# A minibinder for an Erysipelotrichia phosphoesterase

A tyrosine on a β-strand marks the binding site on this phosphoesterase from an Erysipelotrichia bacterium. Around it lie hydrophobic side chains, an open strand edge and aspartate-rich loops. The binder has 68 residues. Every structure and every effect on binding described here comes from computation, and none has been measured.

Target sequence: MVNYTKIVVMSDSHGYSGNVYFVMDKEKDAHYMFHLGDVCDWPDIFDDLVIIKGNNDYFDLPDKIVTEIAGLRFFLIHSHRQSGFNLKNRLVDLAKENDCDIVLYGHTHMYNDEFVDGIRLLNPGSLYYNRDRSDIGYMIIEIFDDKKYTVTRKFL

Starting binder: RLRIEVRSPSALREALAAAARSKDDTVTVRFLPRSGTRPPVTVYFSPAEVRSPAYPRILLRMARRVQR

Computed backbone of the complex, before any changes:
């Protein structure tokens, strides 16, 4: 195995920036670190964290990012403008419109990992409070050769 | 569509200025890691997104990550 890529995905820390620092330090060997919105703190206090704008963020941050890493194409979005009854179908539509394999989304404060119409929908849950009362946590995506990858939920 | 290659974080500002002037409806920025260590990372966005103040800071963070 020659190539390996590690991605940390977190979301919805809601001003509990100590939890963000904890994850960034614990996973400091990761190649990429994504925060999917509602960071609710000054973005400049986070070294090299790629941050999506949530509905409670006031600073200039991207509403979405489409990126290809190690042969996988990701759609990053908070999803507050897609929320409601049809959230998952709207996320799938966005992924298909952008030729994405995987959607990384936040907002719901609910961990999710499921395939819908061939698209993988991934939500790391919240670093502040999960609506299902599960422990606060985040997600690790590890990509190997030939686009084989794993998704692991981690808790604080 | 416009394709820009960025080999270092220091080159990003000039690359984004060129992208902001593009008439294409899609802009692609390809971040090239240090020689041979990992595959390139690509970000896709519109000229409007390039012109937004939201993107330069975040793209700089991506560029720095690619170089690690």
């Amino acid at each position: 195995m020659v190539n390996y890529t590690k991605i940390v995905v977190m979301s919805d820390s809601h001003g509990y920036s100590g939890n963000v620092y904890f994850v960034m330090d614990k996973e400091k060997d990761a190649h990429y670190m994504f925060h999917l919105g509602d960071v609710c703190d000054w973005p400049d206090i986070f070294d090299d964290l790629v941050i999506i704008k949530g509905n409670n963020d006031y600073f200039d941050l991207p509403d979405k990012i489409v990126t290809e890493i190690a042969g996988l194409r990701f759609f990053l979005i908070h999803s507050h403008r897609q929320s409601g009854f049809n959230l998952k179908n709207r996320l799938v539509d966005l992924a298909k419109e952008n030729d994405c394999d995987i959607v990384l989304y936040g907002h719901t404060h609910m961990y999710n990992d499921e395939f819908v119409d061939g698209i993988r929908l991934l939500n790391p849950g919240s670093l502040y409070y999960n609506r299902d009362r599960s422990d606060i946590g985040y997600m690790i995506i590890e990509i190997f050769d030939d686009k084989k990858y794993t998704v692991t939920r981690k808790f604080l | 569509r416009l394709r820009i290659e960025v080999r270092s974080p220091s080159a990003l500002r000039e690359a984004l200025a060129a992208a902001a002037r593009s008439k294409d409806d899609t802009v692609t920025v390809r971040f090239l890691p240090r020689s041979g260590t990992r595959p390139p990372v690509t970000v896709y966005f519109s000229p409007a997104e390039v012109r937004s103040p939201a993107y330069p800071r975040i793209l700089l963070r991506m560029a720095r990550r690619v170089q690690r």

The binder's third strand pairs with target Val66 to Glu68, while its third helix runs from target Pro62 across to Tyr32 and Asp48. Each mutant carries one binder substitution and is compared with the baseline, the best design up to that point.

## p.Arg68Gln

With p.Arg68Gln, the binder is predicted to grip the target about as well as before. The terminal arginine's salt bridge to target Asp48 becomes a hydrogen bond, so a neutral donor seems sufficient here. The baseline keeps Arg68.

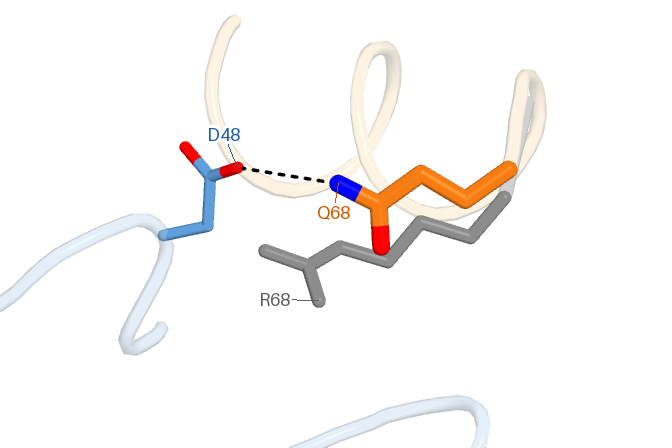
p.Arg68Gln beside target Asp48, with the old side chain gray, the new one orange and target residues blue. Throughout, dashed lines are the polar contacts of just the one model drawn; the text follows the consensus of the predictions, so the two can differ.

## p.Ile58Met

With p.Ile58Met, predicted binding comes out stronger than for the baseline. In the third helix, isoleucine rests on target Val50, Ile51, Leu61 and Pro62, and methionine keeps all but Leu61. Its flexible, unbranched chain may fit this hydrophobic patch more comfortably. This mutant becomes the baseline.

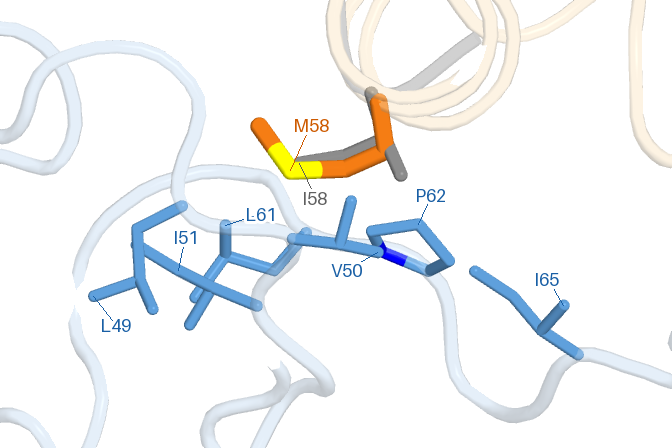
p.Ile58Met among target Leu49, Val50, Ile51, Leu61, Pro62 and Ile65.

## p.Val41Ala

Given p.Val41Ala, the binder is expected to bind much worse. From the third strand, valine touches target Tyr32 and Ile69, whereas alanine reaches only Tyr32. Binder Pro39 shifts away from target Ala70, and binder Met62 loses target Phe34. Valine probably both fills space and steadies the strand, and it stays.

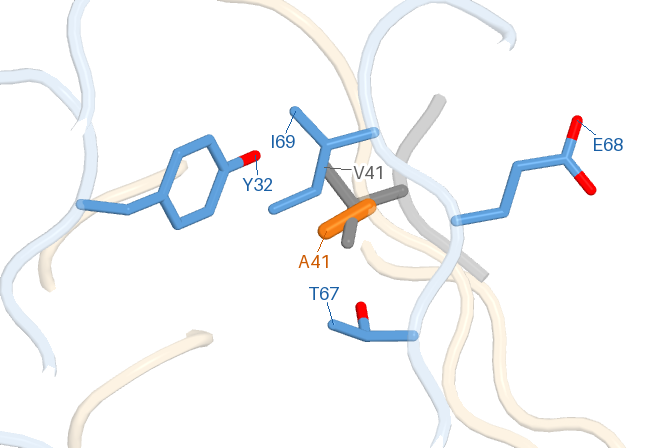
p.Val41Ala with target Tyr32, Thr67, Glu68 and Ile69.

## p.Met58Arg

Modeling suggests that, upon p.Met58Arg, the binder loses a great deal of affinity. Methionine lies against target Val50, Ile51 and Pro62, but the arginine mutant has no reliable placement on the target. A patch that accepts isoleucine and methionine plausibly resists a buried charge. Met58 remains.

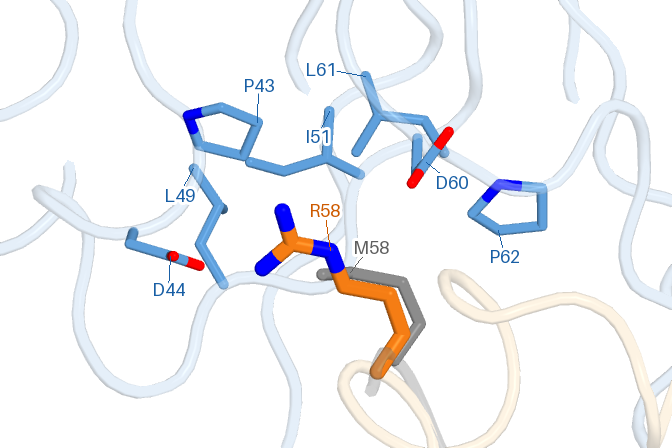
p.Met58Arg with target Pro43, Asp44, Leu49, Ile51, Asp60, Leu61 and Pro62.

## p.Glu49Asn

With p.Glu49Asn, the binder's predicted grip is far worse. Glutamate in the second helix forms a salt bridge with target Lys64. The shorter, neutral asparagine finds no lasting partner, which suggests that charge, reach or both matter. Glu49 is kept.

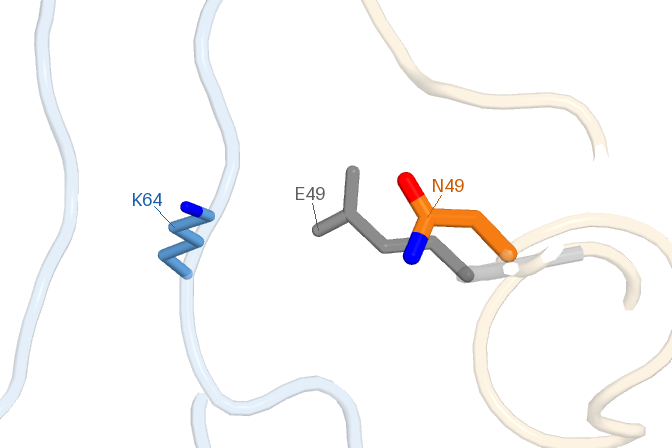
p.Glu49Asn near target Lys64.

## p.Tyr55His

With p.Tyr55His, computed binding is much weaker than the baseline's. Tyrosine in the third helix covers target Pro62 and Ile65. Histidine keeps Pro62 and hydrogen-bonds to the target's Lys64 backbone, but misses Ile65. The smaller, more polar ring apparently covers this surface less well, and Tyr55 stays.

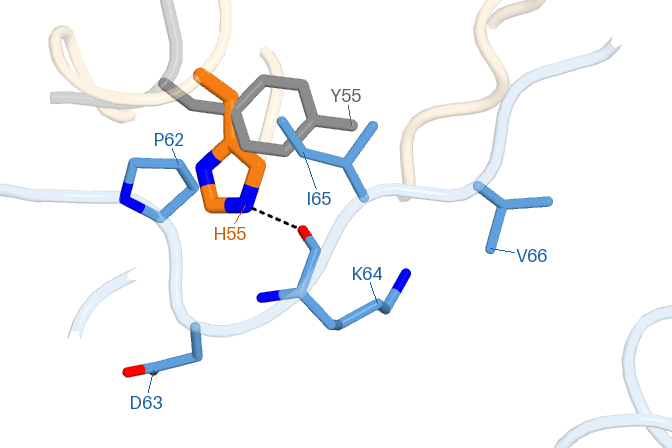
p.Tyr55His against target Pro62, Asp63, Lys64, Ile65 and Val66.

## p.Arg38Gln

If given p.Arg38Gln, the binder is expected to bind much as before. This loop arginine leans on target His31. Glutamine also does so, and adds hydrogen bonds to target Thr5, His31 and the Tyr4 backbone. Such bonds may merely replace bonds to water. The baseline is unchanged.

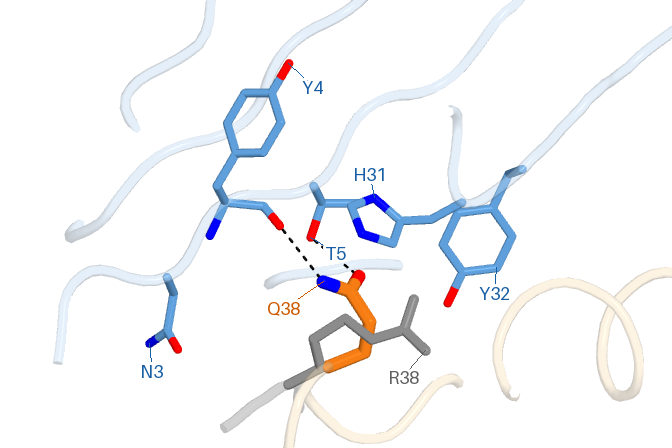
p.Arg38Gln with target Asn3, Tyr4, Thr5, His31 and Tyr32.

## p.Tyr55Ile

Modeling indicates a large loss of affinity upon p.Tyr55Ile. Like histidine, isoleucine holds target Pro62 but loses Ile65, and binder Arg65 gives up its hydrogen bond to the target's Asp48 backbone. Hydrophobicity alone seems insufficient, and a large ring may help seat the helix. Tyrosine is retained.

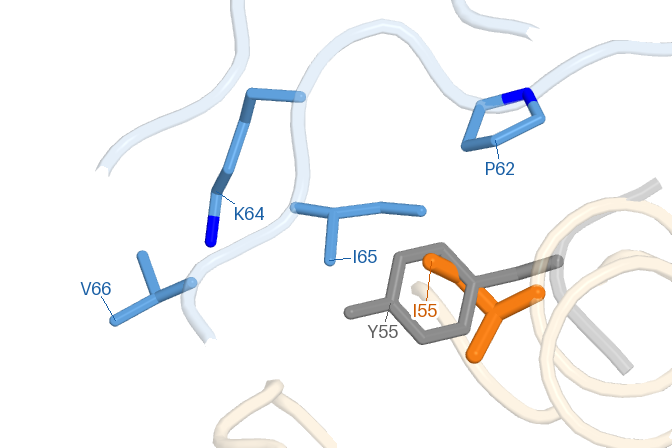
p.Tyr55Ile against target Pro62, Lys64, Ile65 and Val66.

## p.Arg65Gln

With p.Arg65Gln, the binder is predicted to grip the target better. Both residues, late in the third helix, nestle against target Tyr32 and Asp48. Arginine hydrogen-bonds to the backbone of target Ala30 and Asp48, and glutamine to that of Met33 and Asp48. The shorter amide may suit these backbone groups better.

Binder Arg38 and Pro39 also gain contacts, with target Tyr32 and Thr5 respectively. Binder Tyr55 loses target Ile65, so that contact alone is unlikely to explain tyrosine's value. This mutant is the new baseline.

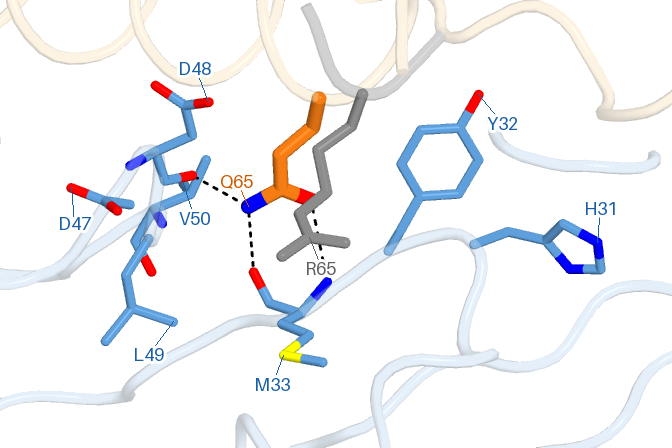
p.Arg65Gln among target His31, Tyr32, Met33, Asp47, Asp48, Leu49 and Val50.

## p.Ser22Arg

With p.Ser22Arg, predicted binding falls far below the baseline. Neither residue makes steady contact with the target from this loop, and the mixed contact changes elsewhere do not explain the drop. An effect on the binder's own fold is possible. Ser22 stays.

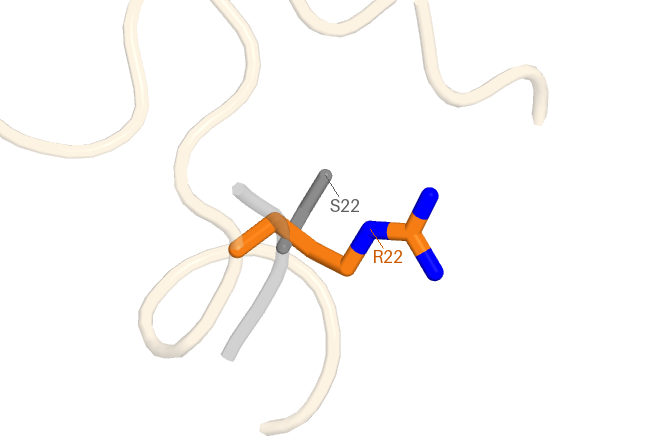
p.Ser22Arg, with no target residue near enough to draw.

## p.Tyr44Arg

Given p.Tyr44Arg, the binder is expected to bind about equally well. Tyrosine's hydrogen bonds to target Glu68 and Arg73 give way to a bond with the target's Asn98 backbone. Both residues touch target Val66 and pair with its backbone, which may be this strand position's main job. The baseline keeps Tyr44.

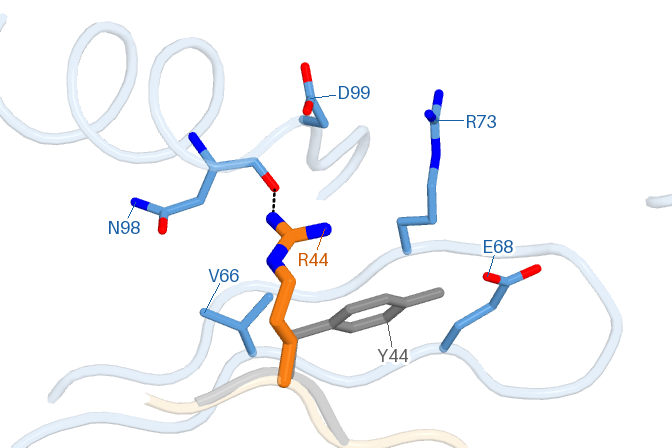
p.Tyr44Arg with target Val66, Glu68, Arg73, Asn98 and Asp99.

## p.Pro40Ala

In the model, the binder retains its affinity upon p.Pro40Ala. This loop proline only grazes target Tyr32, Glu68 and Ile69, and alanine brushes Glu68 and Ile69. The ring seems to contribute little. The substitution is not carried forward.

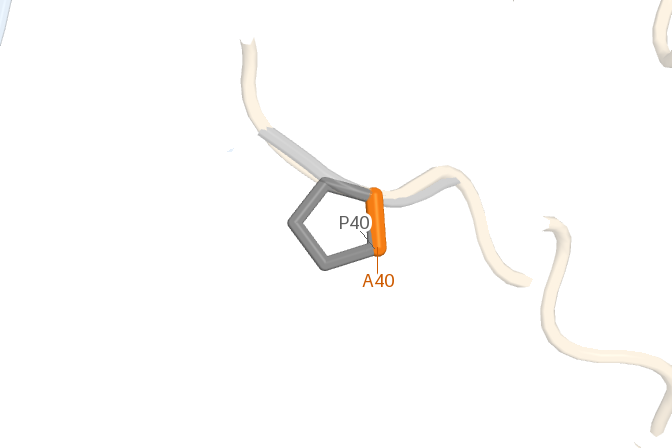
p.Pro40Ala, with no target residue within drawing range.

## p.Gly36Pro

With p.Gly36Pro, the binder's modeled grip is worse. Glycine skims target Met1 and Val2, while proline makes no lasting contact. Nearby, binder Arg38 trades its packing against target Tyr32 for a hydrogen bond and loses the His31 backbone, and binder Pro39 leaves target Thr5. Proline's rigidity may redirect the loop. Gly36 remains.

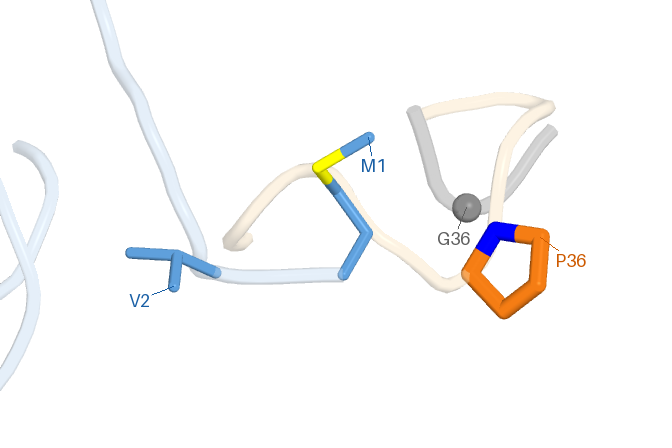
p.Gly36Pro near target Met1 and Val2.

## p.Arg51Ala

With p.Arg51Ala, computed binding is about equal to the baseline's. Neither side chain engages the target steadily from the second helix, which fits the neutral result. The baseline keeps Arg51.

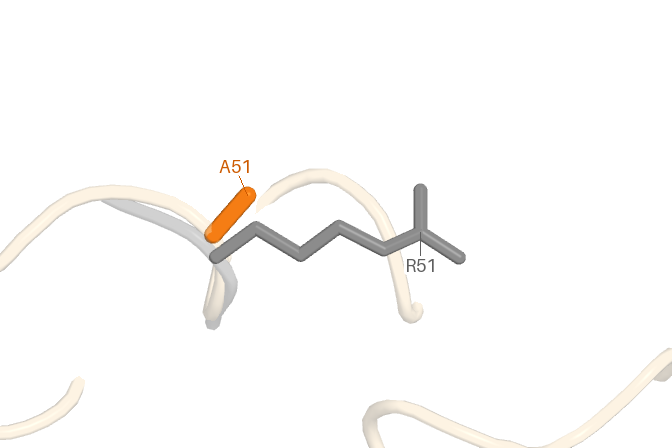
p.Arg51Ala, with no target residue close enough to show.

## p.Val41Ala again

If the current baseline is given p.Val41Ala, it is predicted to bind worse, though the drop is smaller than before. Alanine again loses target Ile69, and binder Pro39 again leaves target Ala70. New hydrogen bonds from the binder's backbone to target Tyr32 apparently cannot replace that packing. Val41 stays.

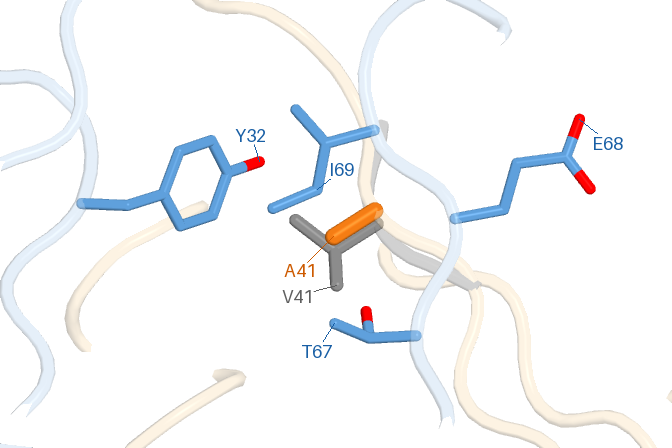
p.Val41Ala with target Tyr32, Thr67, Glu68 and Ile69.

## p.Phe45Leu

Modeling suggests that the binder loses affinity upon p.Phe45Leu. Neither residue has a steady target contact from the third strand, yet binder Arg38 and Pro39 shift much as they do with p.Gly36Pro. Phenylalanine may support the fold that presents this loop, though the contacts leave the cause open. Phe45 is kept.

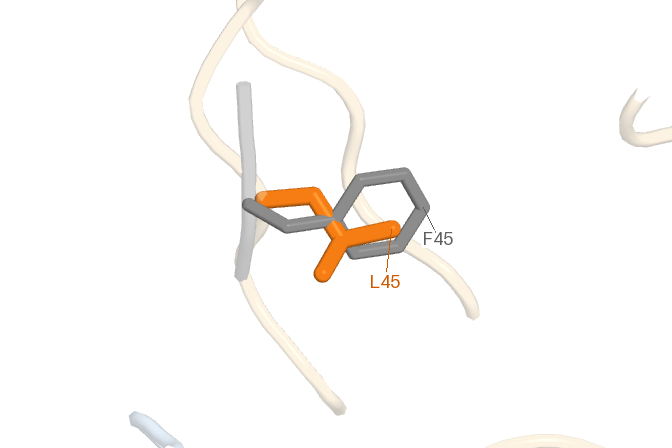
p.Phe45Leu, with no target residue near enough to appear.

## The resulting design

The best design carries p.Ile58Met and p.Arg65Gln. It is predicted to bind far better than the starting binder, and its interface is modeled with confidence.

Final binder: RLRIEVRSPSALREALAAAARSKDDTVTVRFLPRSGTRPPVTVYFSPAEVRSPAYPRMLLRMARQVQR

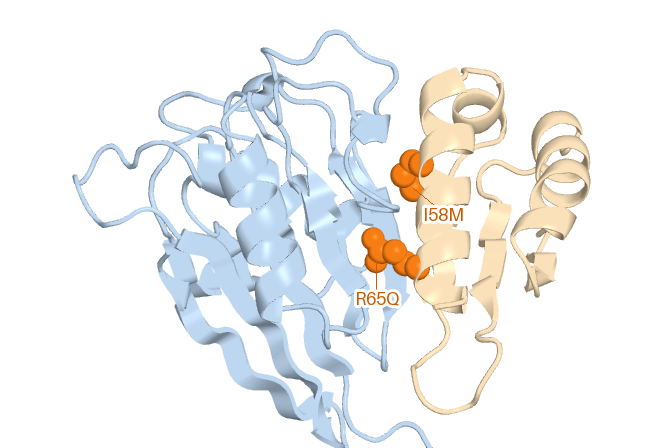
The final complex, with the target pale blue, the binder pale orange and the substituted side chains as orange spheres.

## What this target wants

The predictions favor a paired strand alongside a helix with well-fitted hydrophobic side chains. Binder Thr42 and Tyr44 supply the backbone pairing, and Val41 provides the bulk to reach target Tyr32 and Ile69. In the helix, the preferred residues are flexible, nonpolar methionine at 58, over target Val50 and Pro62, and a large aromatic tyrosine at 55, also on Pro62. Binder Met62 covers target Phe34, and Arg61 pairs with target Asp44, though neither is varied here.

Among polar contacts, the models favor an acidic Glu49 opposite target Lys64 and a neutral Gln65 against the backbone of target Met33 and Asp48. Binder positions 38, 40, 44, 51 and 68 tolerate the replacements tried.

The predictions argue against a charge at 58, smaller residues at 41 or 55, loss of the acid at 49 and proline at 36. They also favor keeping Ser22 and Phe45, although neither steadily touches the target.